Designing a minibinder against a collagen XII-like protein

The target was a collagen alpha-1(XII) chain-like protein from Scyliorhinus torazame, possibly only part of the full chain: MIINGNETSQVLDNLNPDTLYNVTLTGIYPDKTETDEVSASESTSVAPPSNLRFSNISANSLQIDWDHGSPDVDLYKLTWVPSGGTDKKEMIINGNETSQVLDNLDPNTLYDVSLTAIYPDNKESDDVSDSVRTLVGPGPSNLRFSNISANSLQIDWDNGSPAVELYKLTWVPSGGTDKKEKYST

The starting binder had 66 residues: SEEERERRRQENKQRIQEQRQQVAEMAANAKSKKDKRIAALLERILAEAWKIVDDEPDFEIELKVN

Predicted complex (target, then binder):
């Protein structure tokens, strides 16, 4: 590669992972004579996993799939946290796996997911990361009526999962149009 | 609350201690170089997780290995 003499940096791309490269640099004068060379060596990093994908998304779970970085992966380190939050969780997975289900997630929550490969000799890859949002949770269920009188009744229900901040209750005579509403905690 | 944070810290430390005992058994029973290497990696990971829980009581780690 020939680089303009006013440059002091160059990016090399299309290199192989976990590979030692010997790099040599020589200056060229206008008369085509060459300087002494400088050389150094450095290795590229180990291959990260790739193609992070999400599926089977519910209010409290999701599935994560990926492609191996290399068949030599010993372990994967999977991390997830609510975006902007501090409740980081981690799972260590066999290096032969390419899939994992996460459970016990919060509903309607954006999760930042990160995956790294751990190779022999304690080499860790760069992470691959992406975000996914869980669905809105199921609503309340099992409306029950008790203590019924001519002008009152009691309503009970099972919570939606997980807990909500408020419930919106509305009522109208059957076939009526003048609905009423109330907010309850 | 600070009490709930301390409770979670102690619960998560106890889980890590139990996992370290399981990994120690894996190391003792390991029959191949790969299994011994995996057990050593897991111990290192759990030792680091122990340090993390001191500052981040909500940090949880799970092992999904053999």
């Amino acid at each position: 590669m020939i680089i303009n003499g006013n440059e002091t940096s160059q990016v090399l791309d299309n290199l192989n992972p976990d590979t030692l490269y010997n790099v040599t640099l020589t200056g060229i004068y206008p008369d085509k004579t060459e300087t002494d060379e400088v050389s150094a060596s450095e290795s590229t990093s180990v291959a990260p996993p790739s193609n992070l994908r999400f599926s089977n998304i519910s209010a409290n779970s999701l599935q994560i799939d990926w492609d191996h970085g290399s068949p030599d992966v010993d372990l994967y380190k999977l991390t997830w946290v609510p975006s902007g939050g501090t409740d980081k969780k981690e799972m260590i997975i066999n290096g032969n796996e390419t899939s994992q289900v996460l459970d016990n997630l919060d509903p309607n929550t954006l999760y930042d997911v990160s995956l790294t490969a751990i190779y022999p000799d304690n080499k860790e890859s760069d992470d691959v990361s992406d975000s996914v949002r869980t669905l809105v949770g199921p609503g309340p269920s099992n409306l029950r009526f008790s203590n019924i009188s001519a002008n009152s009744l009691q309503i009970d229900w099972d919570n939606g999962s997980p807990a909500v901040e408020l419930y919106k209750l509305t009522w109208v005579p059957s076939g009526g149009t003048d609905k009423k509403e109330k907010y309850s905690t | 609350s600070e009490e709930e944070r301390e409770r979670r810290r102690q619960e998560n430390k106890q889980r890590i201690q139990e996992q370290r005992q399981q990994v120690a058994e894996m190391a003792a029973n390991a029959k191949s170089k790969k299994d011994k290497r995996i057990a050593a990696l897991l111990e290192r990971i759990l030792a680091e997780a122990w340090k993390i829980v001191d500052d981040e009581p909500d940090f949880e780690i799970e092992l999904k290995v053999n």

The site lay mostly on target strands. The binder's second helix rested against D74, L75, I92, I118, P120 and N122, while binder residues 60 to 64 formed a strand paired with target E90 to I92. Below, residues numbered 74 or higher are the target's, and the rest are the binder's. Nothing was measured in the lab; all structures and outcomes were computed. Each design was made from the running best, initially the starting binder.

The first design combined I38T and D58E. I38 had packed against D74 and L75, and D58 had sat near the like-charged D87. This variant was predicted to bind more weakly than the running best. T38 only grazed L75, L41 lost its contact with D74, and E58 kept a negative charge beside D87. Poorer helix packing was a plausible cause.

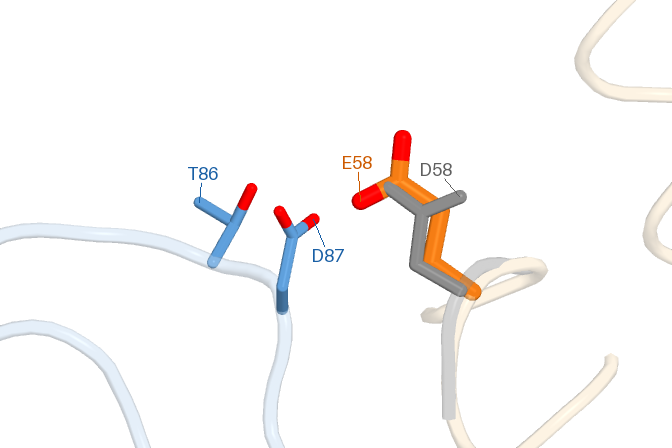
D58E near target T86 and D87, with the old side chain gray, the new one orange and the target's residues blue. Dashes in these pictures mark polar contacts in a single prediction; the text follows the consensus of the predictions, so the two can differ.

Next came L41V, D58Y, F59M and E62G. L41 had touched D74, L75, I118 and N122, F59 had lain against K88 and E90, and the E62 side chain against M91. In the computational screen, the set was predicted to weaken binding. V41 reached only L75, Y58 and M59 skimmed the surface, and G62 kept just its backbone hydrogen bonds. I61 and V65 also lost contacts. The lost packing probably outweighed a new salt bridge from R8 to D87.

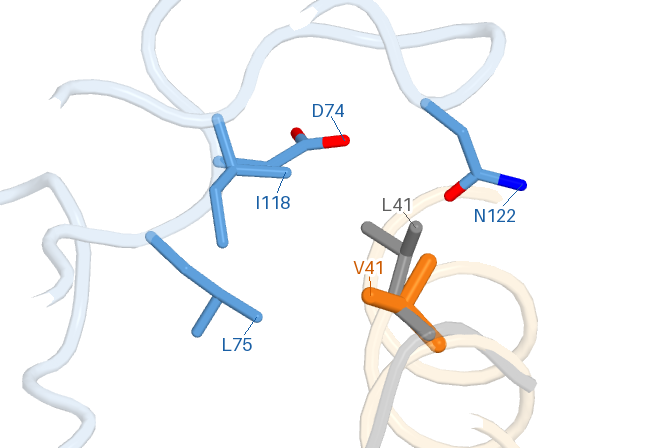
L41V beside target D74, L75, I118 and N122.

E60Q and V65D altered the two ends of the strand, where E60 had rested on K89 and V65 on I92 and N94. If tested, this design should come out behind the running best. Q60 kept its predecessor's contacts, and K64 picked up I93, but D65 made no lasting contact. Aspartate was probably a poor partner for nonpolar I92.

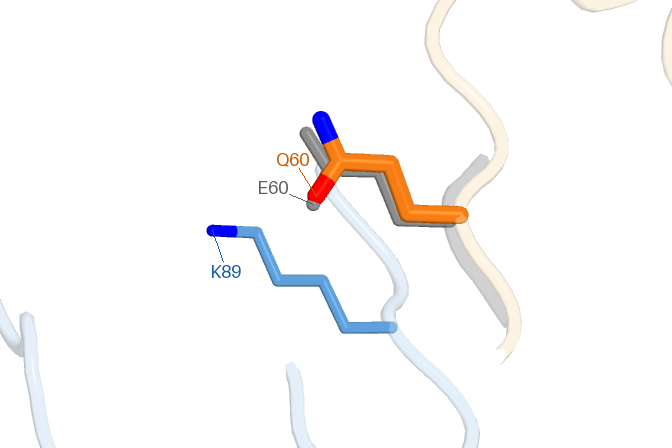
E60Q beside target K89.

I61K and V65N replaced two residues that had both touched I92, with I61 also reaching E90. The variant was expected to bind far more weakly than the running best. No reliable bound structure emerged. Lysine might have paired with E90, but two polar replacements probably left I92 poorly covered.

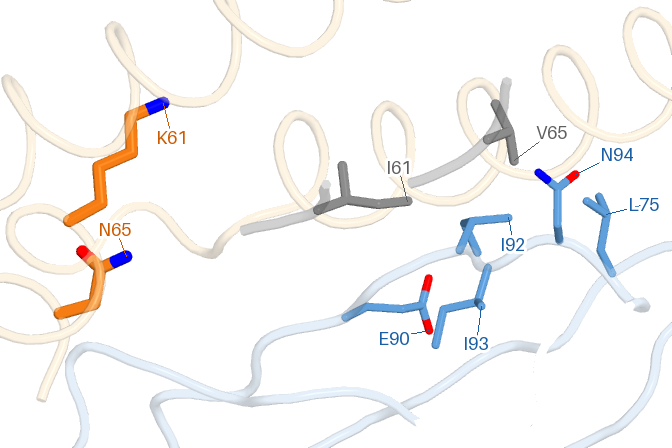
V65N and I61K laid onto the earlier pose, with target L75, E90, I92, I93 and N94.

The following design carried K34M, F59Q, I61Y and K64N. K34 had only brushed D74, F59 and I61 had flanked E90, and K64 had packed on M91 and bonded to the backbone of I92. The screen predicted much weaker binding. The binder shifted, M34 and Q59 held no steady contacts, and I38 left L75. Y61 hydrogen-bonded to E90 but no longer packed on I92, and N64 now paired with both E90 and I92, suggesting that the strand had slipped.

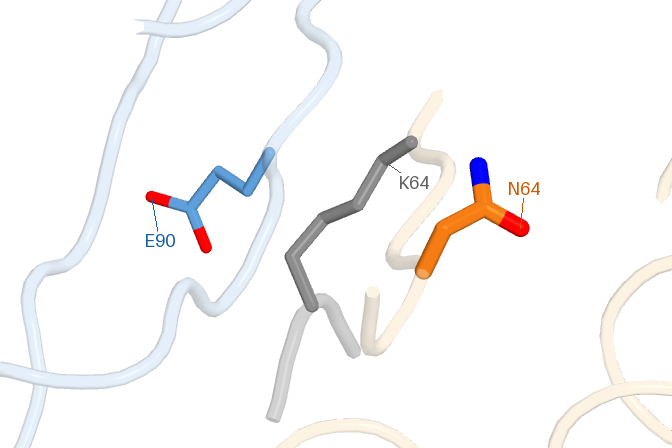
K64N near target E90, with the old binder laid onto the new pose.

R37M, D58F, F59M and E62D were then made together. R37 had formed a salt bridge with D74 and leaned on P120, while the other three had lined the target from D87 to M91. In a test, this design would be expected to fall far behind the running best. It could not be placed with confidence. Methionine cannot form the salt bridge, which may have mattered, although no single change could be blamed.

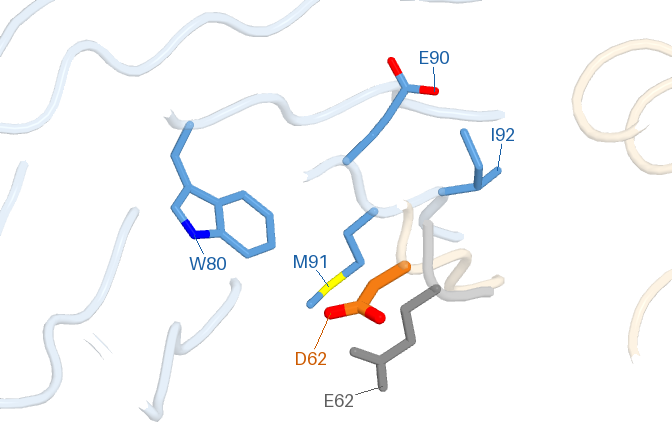
E62D laid onto the earlier pose, with target W80, E90, M91 and I92.

Another design joined R37Y, D58E, E60D and E62V, at positions that had faced D74, D87, K89 and M91, respectively. It was predicted to show far weaker binding than the running best. Its placement was too uncertain to assign contacts. Loss of the arginine was again a suspect, as was aspartate at 60, since it generally suits strands poorly.

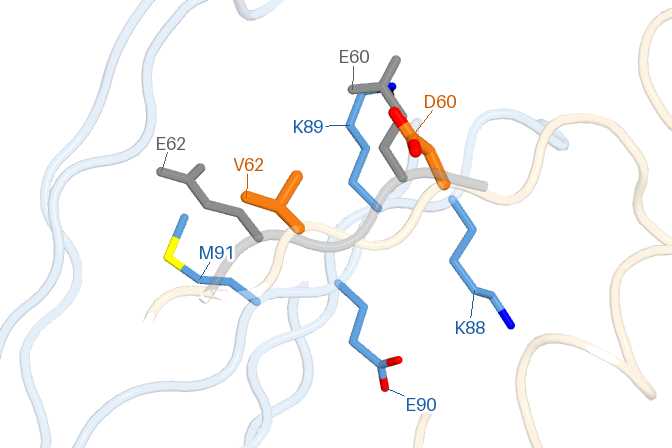
E62V and E60D with target K88, K89, E90 and M91.

K34M and F59D removed a light touch on D74 and the ring that had lain against K88 and E90. Computation predicted a large loss of binding. There was no dependable model of the complex. D59 would have traded a broad nonpolar surface for a negative charge near D87 and E90, though K34M may also have contributed.

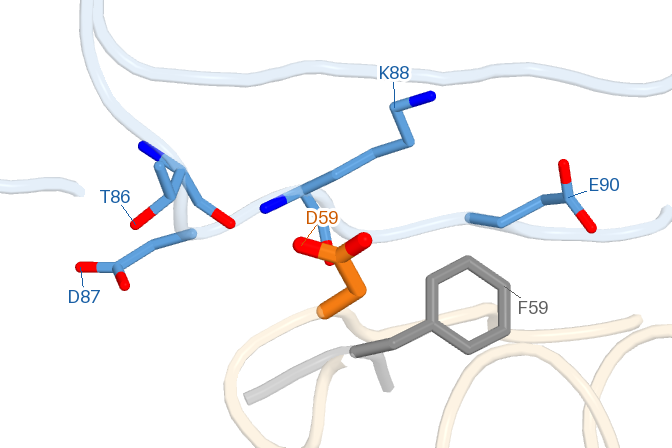
F59D laid onto the earlier pose, with target T86, D87, K88 and E90.

D58N and E62I replaced the acid near D87 and the acid resting on M91. If tested, the pair should come out about level with the running best. N58 hydrogen-bonded to D87, I62 kept the strand pairing and the M91 contact, and E60 gained a backbone bond to K88. These contacts did not explain the absence of a gain, but neither acid seemed essential. The starting binder remained the running best.

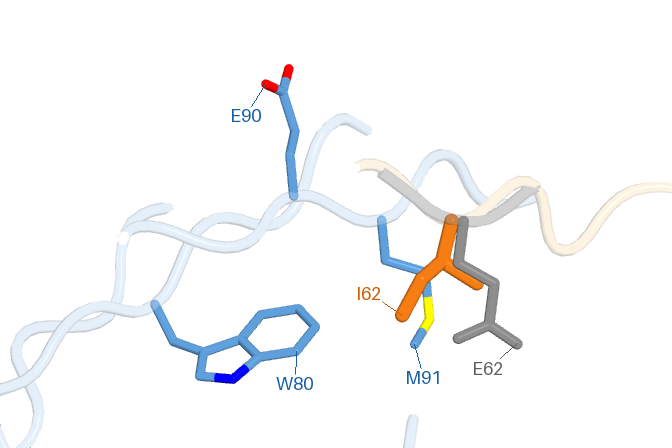
E62I beside target W80, E90 and M91.

K34I, L42F, F59W and K64E came next. L42 had nestled against L75 and I92, while the others had met D74, the K88 and E90 pair, and M91. The variant was expected to bind much more weakly than the running best. No convincing pose was found. The larger rings at 42 and 59 may have crowded the interface, but their effects could not be separated from those of the two lost lysines.

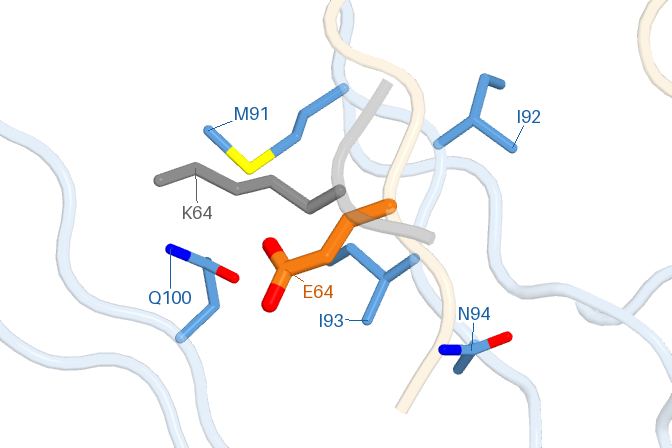
K64E laid onto the earlier pose, with target M91, I92, I93, N94 and Q100.

K34Y, R37T, E62Y and K64Y replaced two basic residues facing D74 and two strand residues touching M91. The screen predicted that they would weaken binding greatly. The binder had no well-defined position on the target. Removing both positive charges near D74 was one possible reason, and placing two bulky rings around M91 was another.

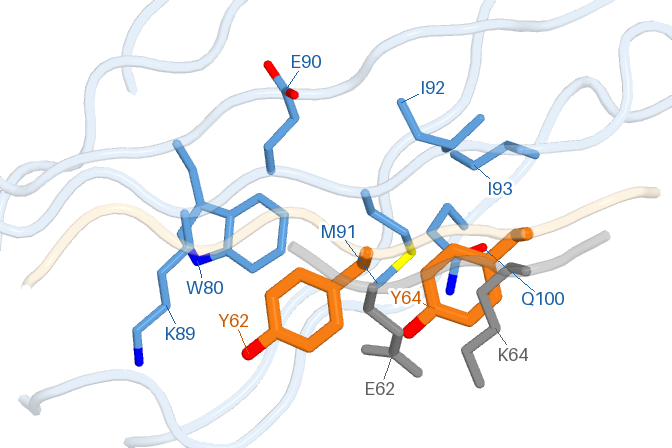
K64Y and E62Y laid onto the earlier pose, with target W80, K89, E90, M91, I92, I93 and Q100.

The next design combined A27K, E43Q, D58G and E62M. A27 and E43 had made no steady target contact, D58 had neighbored D87, and E62 had touched M91. If tested, it should come out ahead of the running best. M62 packed against W80 as well as M91, G58 carried no charge to repel D87, and K27 and Q43 stayed off the target. The R8 salt bridge to D87 and the E60 backbone bond to K88 both appeared, though each had arisen before without a net gain. Methionine's flexible, nonpolar reach to W80 was a plausible contributor. All four changes were carried forward.

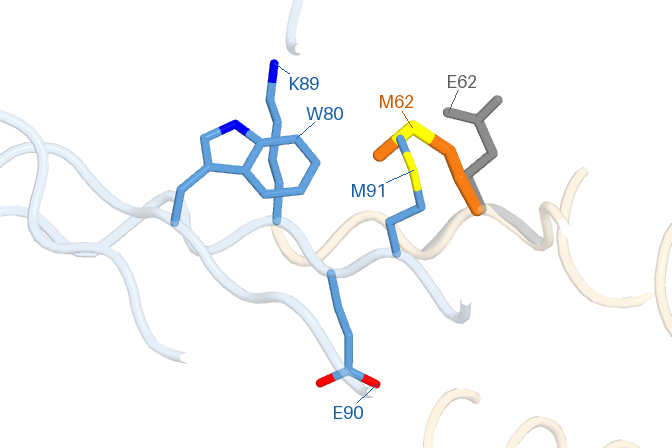
E62M beside target W80, K89, E90 and M91.

On this new background, R44E and I45L altered helix residues that had rested on N122 and I92. The variant was predicted to bind more weakly than the running best. E44 hydrogen-bonded to N122, and L45 touched both I92 and I118, so the contacts offered no clear explanation. The charge reversal may have been unfavorable near acidic E124.

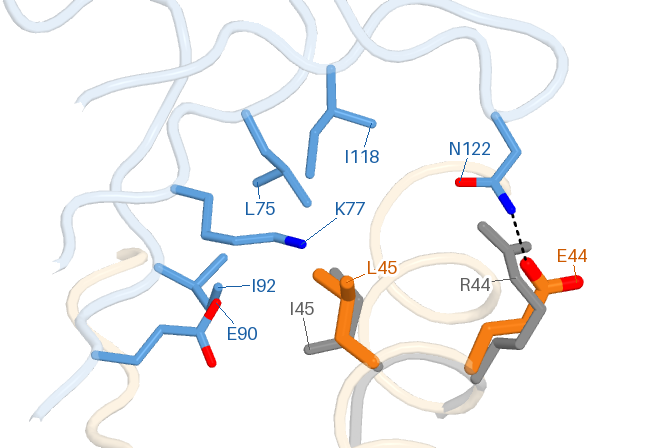
I45L and R44E with target L75, K77, E90, I92, I118 and N122.

R37E and L42A changed the salt-bridge partner of D74 and a leucine packed on L75. In the screen, they were predicted to weaken binding sharply. E37 still touched D74 and P120 but now set one negative charge against another, and A42 scarcely reached L75. Repulsion and lost packing probably both contributed.

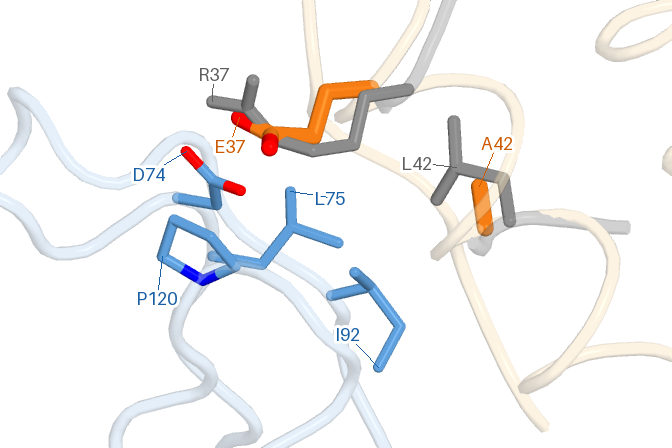
R37E and L42A with target D74, L75, I92 and P120.

D35G and L41Q followed. D35 had made no lasting target contact, whereas L41 had packed against D74, L75, I118 and N122. In a test, this design would be expected to finish ahead of the running best. G35 stayed clear of the target, while Q41 gave up the contacts with L75, I118 and N122 and hydrogen-bonded to D74 and the backbone of Y119. Glutamine probably satisfied polar groups that neither leucine nor valine could, although G35 may have helped indirectly. Both changes were kept.

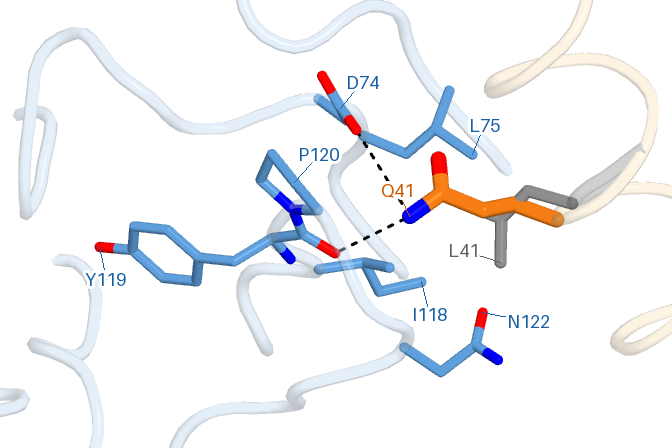
L41Q with target D74, L75, I118, Y119, P120 and N122.

G58D, I61Q, M62D and L63I were applied to that design. G58 had grazed D87 and K88, I61 and L63 had covered I92, and M62 had lain against W80 and M91. The variant was expected to show weaker binding than the running best. I63 still touched I92, but Q61 traded its packing for a hydrogen bond to E90, and D62 kept only backbone bonds. The R8 salt bridge and the E60 bond to K88 disappeared. Strand pairing apparently needed support from side-chain packing.

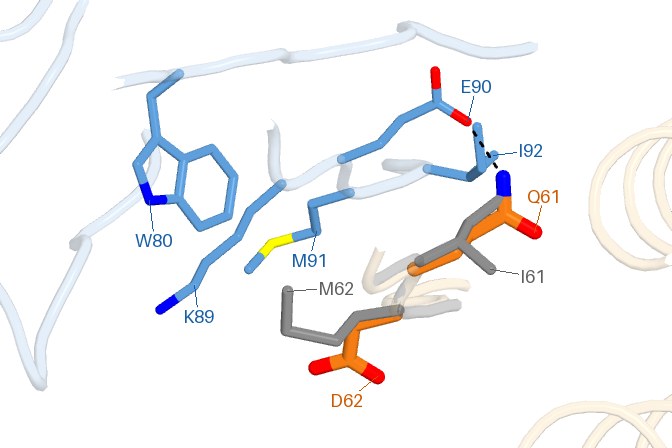
M62D and I61Q with target W80, K89, E90, M91 and I92.

R37K and L63V were conservative changes to the residue bridging to D74 and a residue covering I92. The screen predicted far weaker binding. No trustworthy complex was obtained. Lysine keeps the charge but lacks arginine's flat, multiply hydrogen-bonding tip, and valine has less reach than leucine, so either could have been responsible.

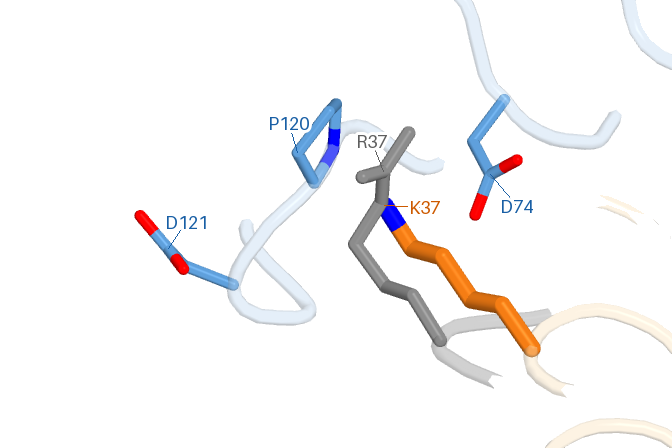
R37K with target D74, P120 and D121.

The best design overall carried A27K, D35G, L41Q, E43Q, D58G and E62M. It had a confidently modelled interface and was predicted to bind far better than the starting binder.

Its sequence was: SEEERERRRQENKQRIQEQRQQVAEMKANAKSKKGKRIAAQLQRILAEAWKIVDDEPGFEIMLKVN

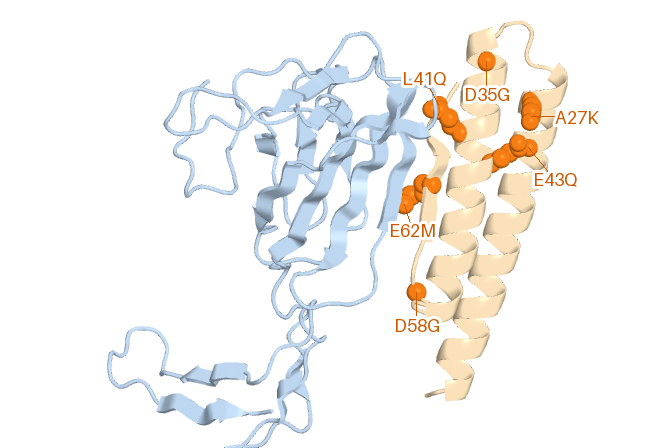
The final complex, with the target pale blue, the binder pale orange and the side chains that differ from the start as orange spheres.

Because every design contained several changes, the lessons for single positions remained inferences. On the helix, the predictions favored arginine at 37 against D74 and P120, glutamine at 41 bonding to D74 and Y119, and arginine at 44 beside N122 and E124. They favored aliphatic side chains at 38, 42, 45, 61, 63 and 65 to cover L75 and I92. Along the target's strand, they favored backbone pairing from binder residues 60, 62 and 64, supported by phenylalanine at 59, methionine at 62 against W80 and M91, and lysine at 64 reaching M91 and Q100. An uncharged glycine at 58 was favored near D87, which paired with R8. The changes to avoid, by these predictions, were replacing R37, K34 or F59, shrinking the nonpolar side chains over L75 and I92, and putting polar residues at 61 or 65.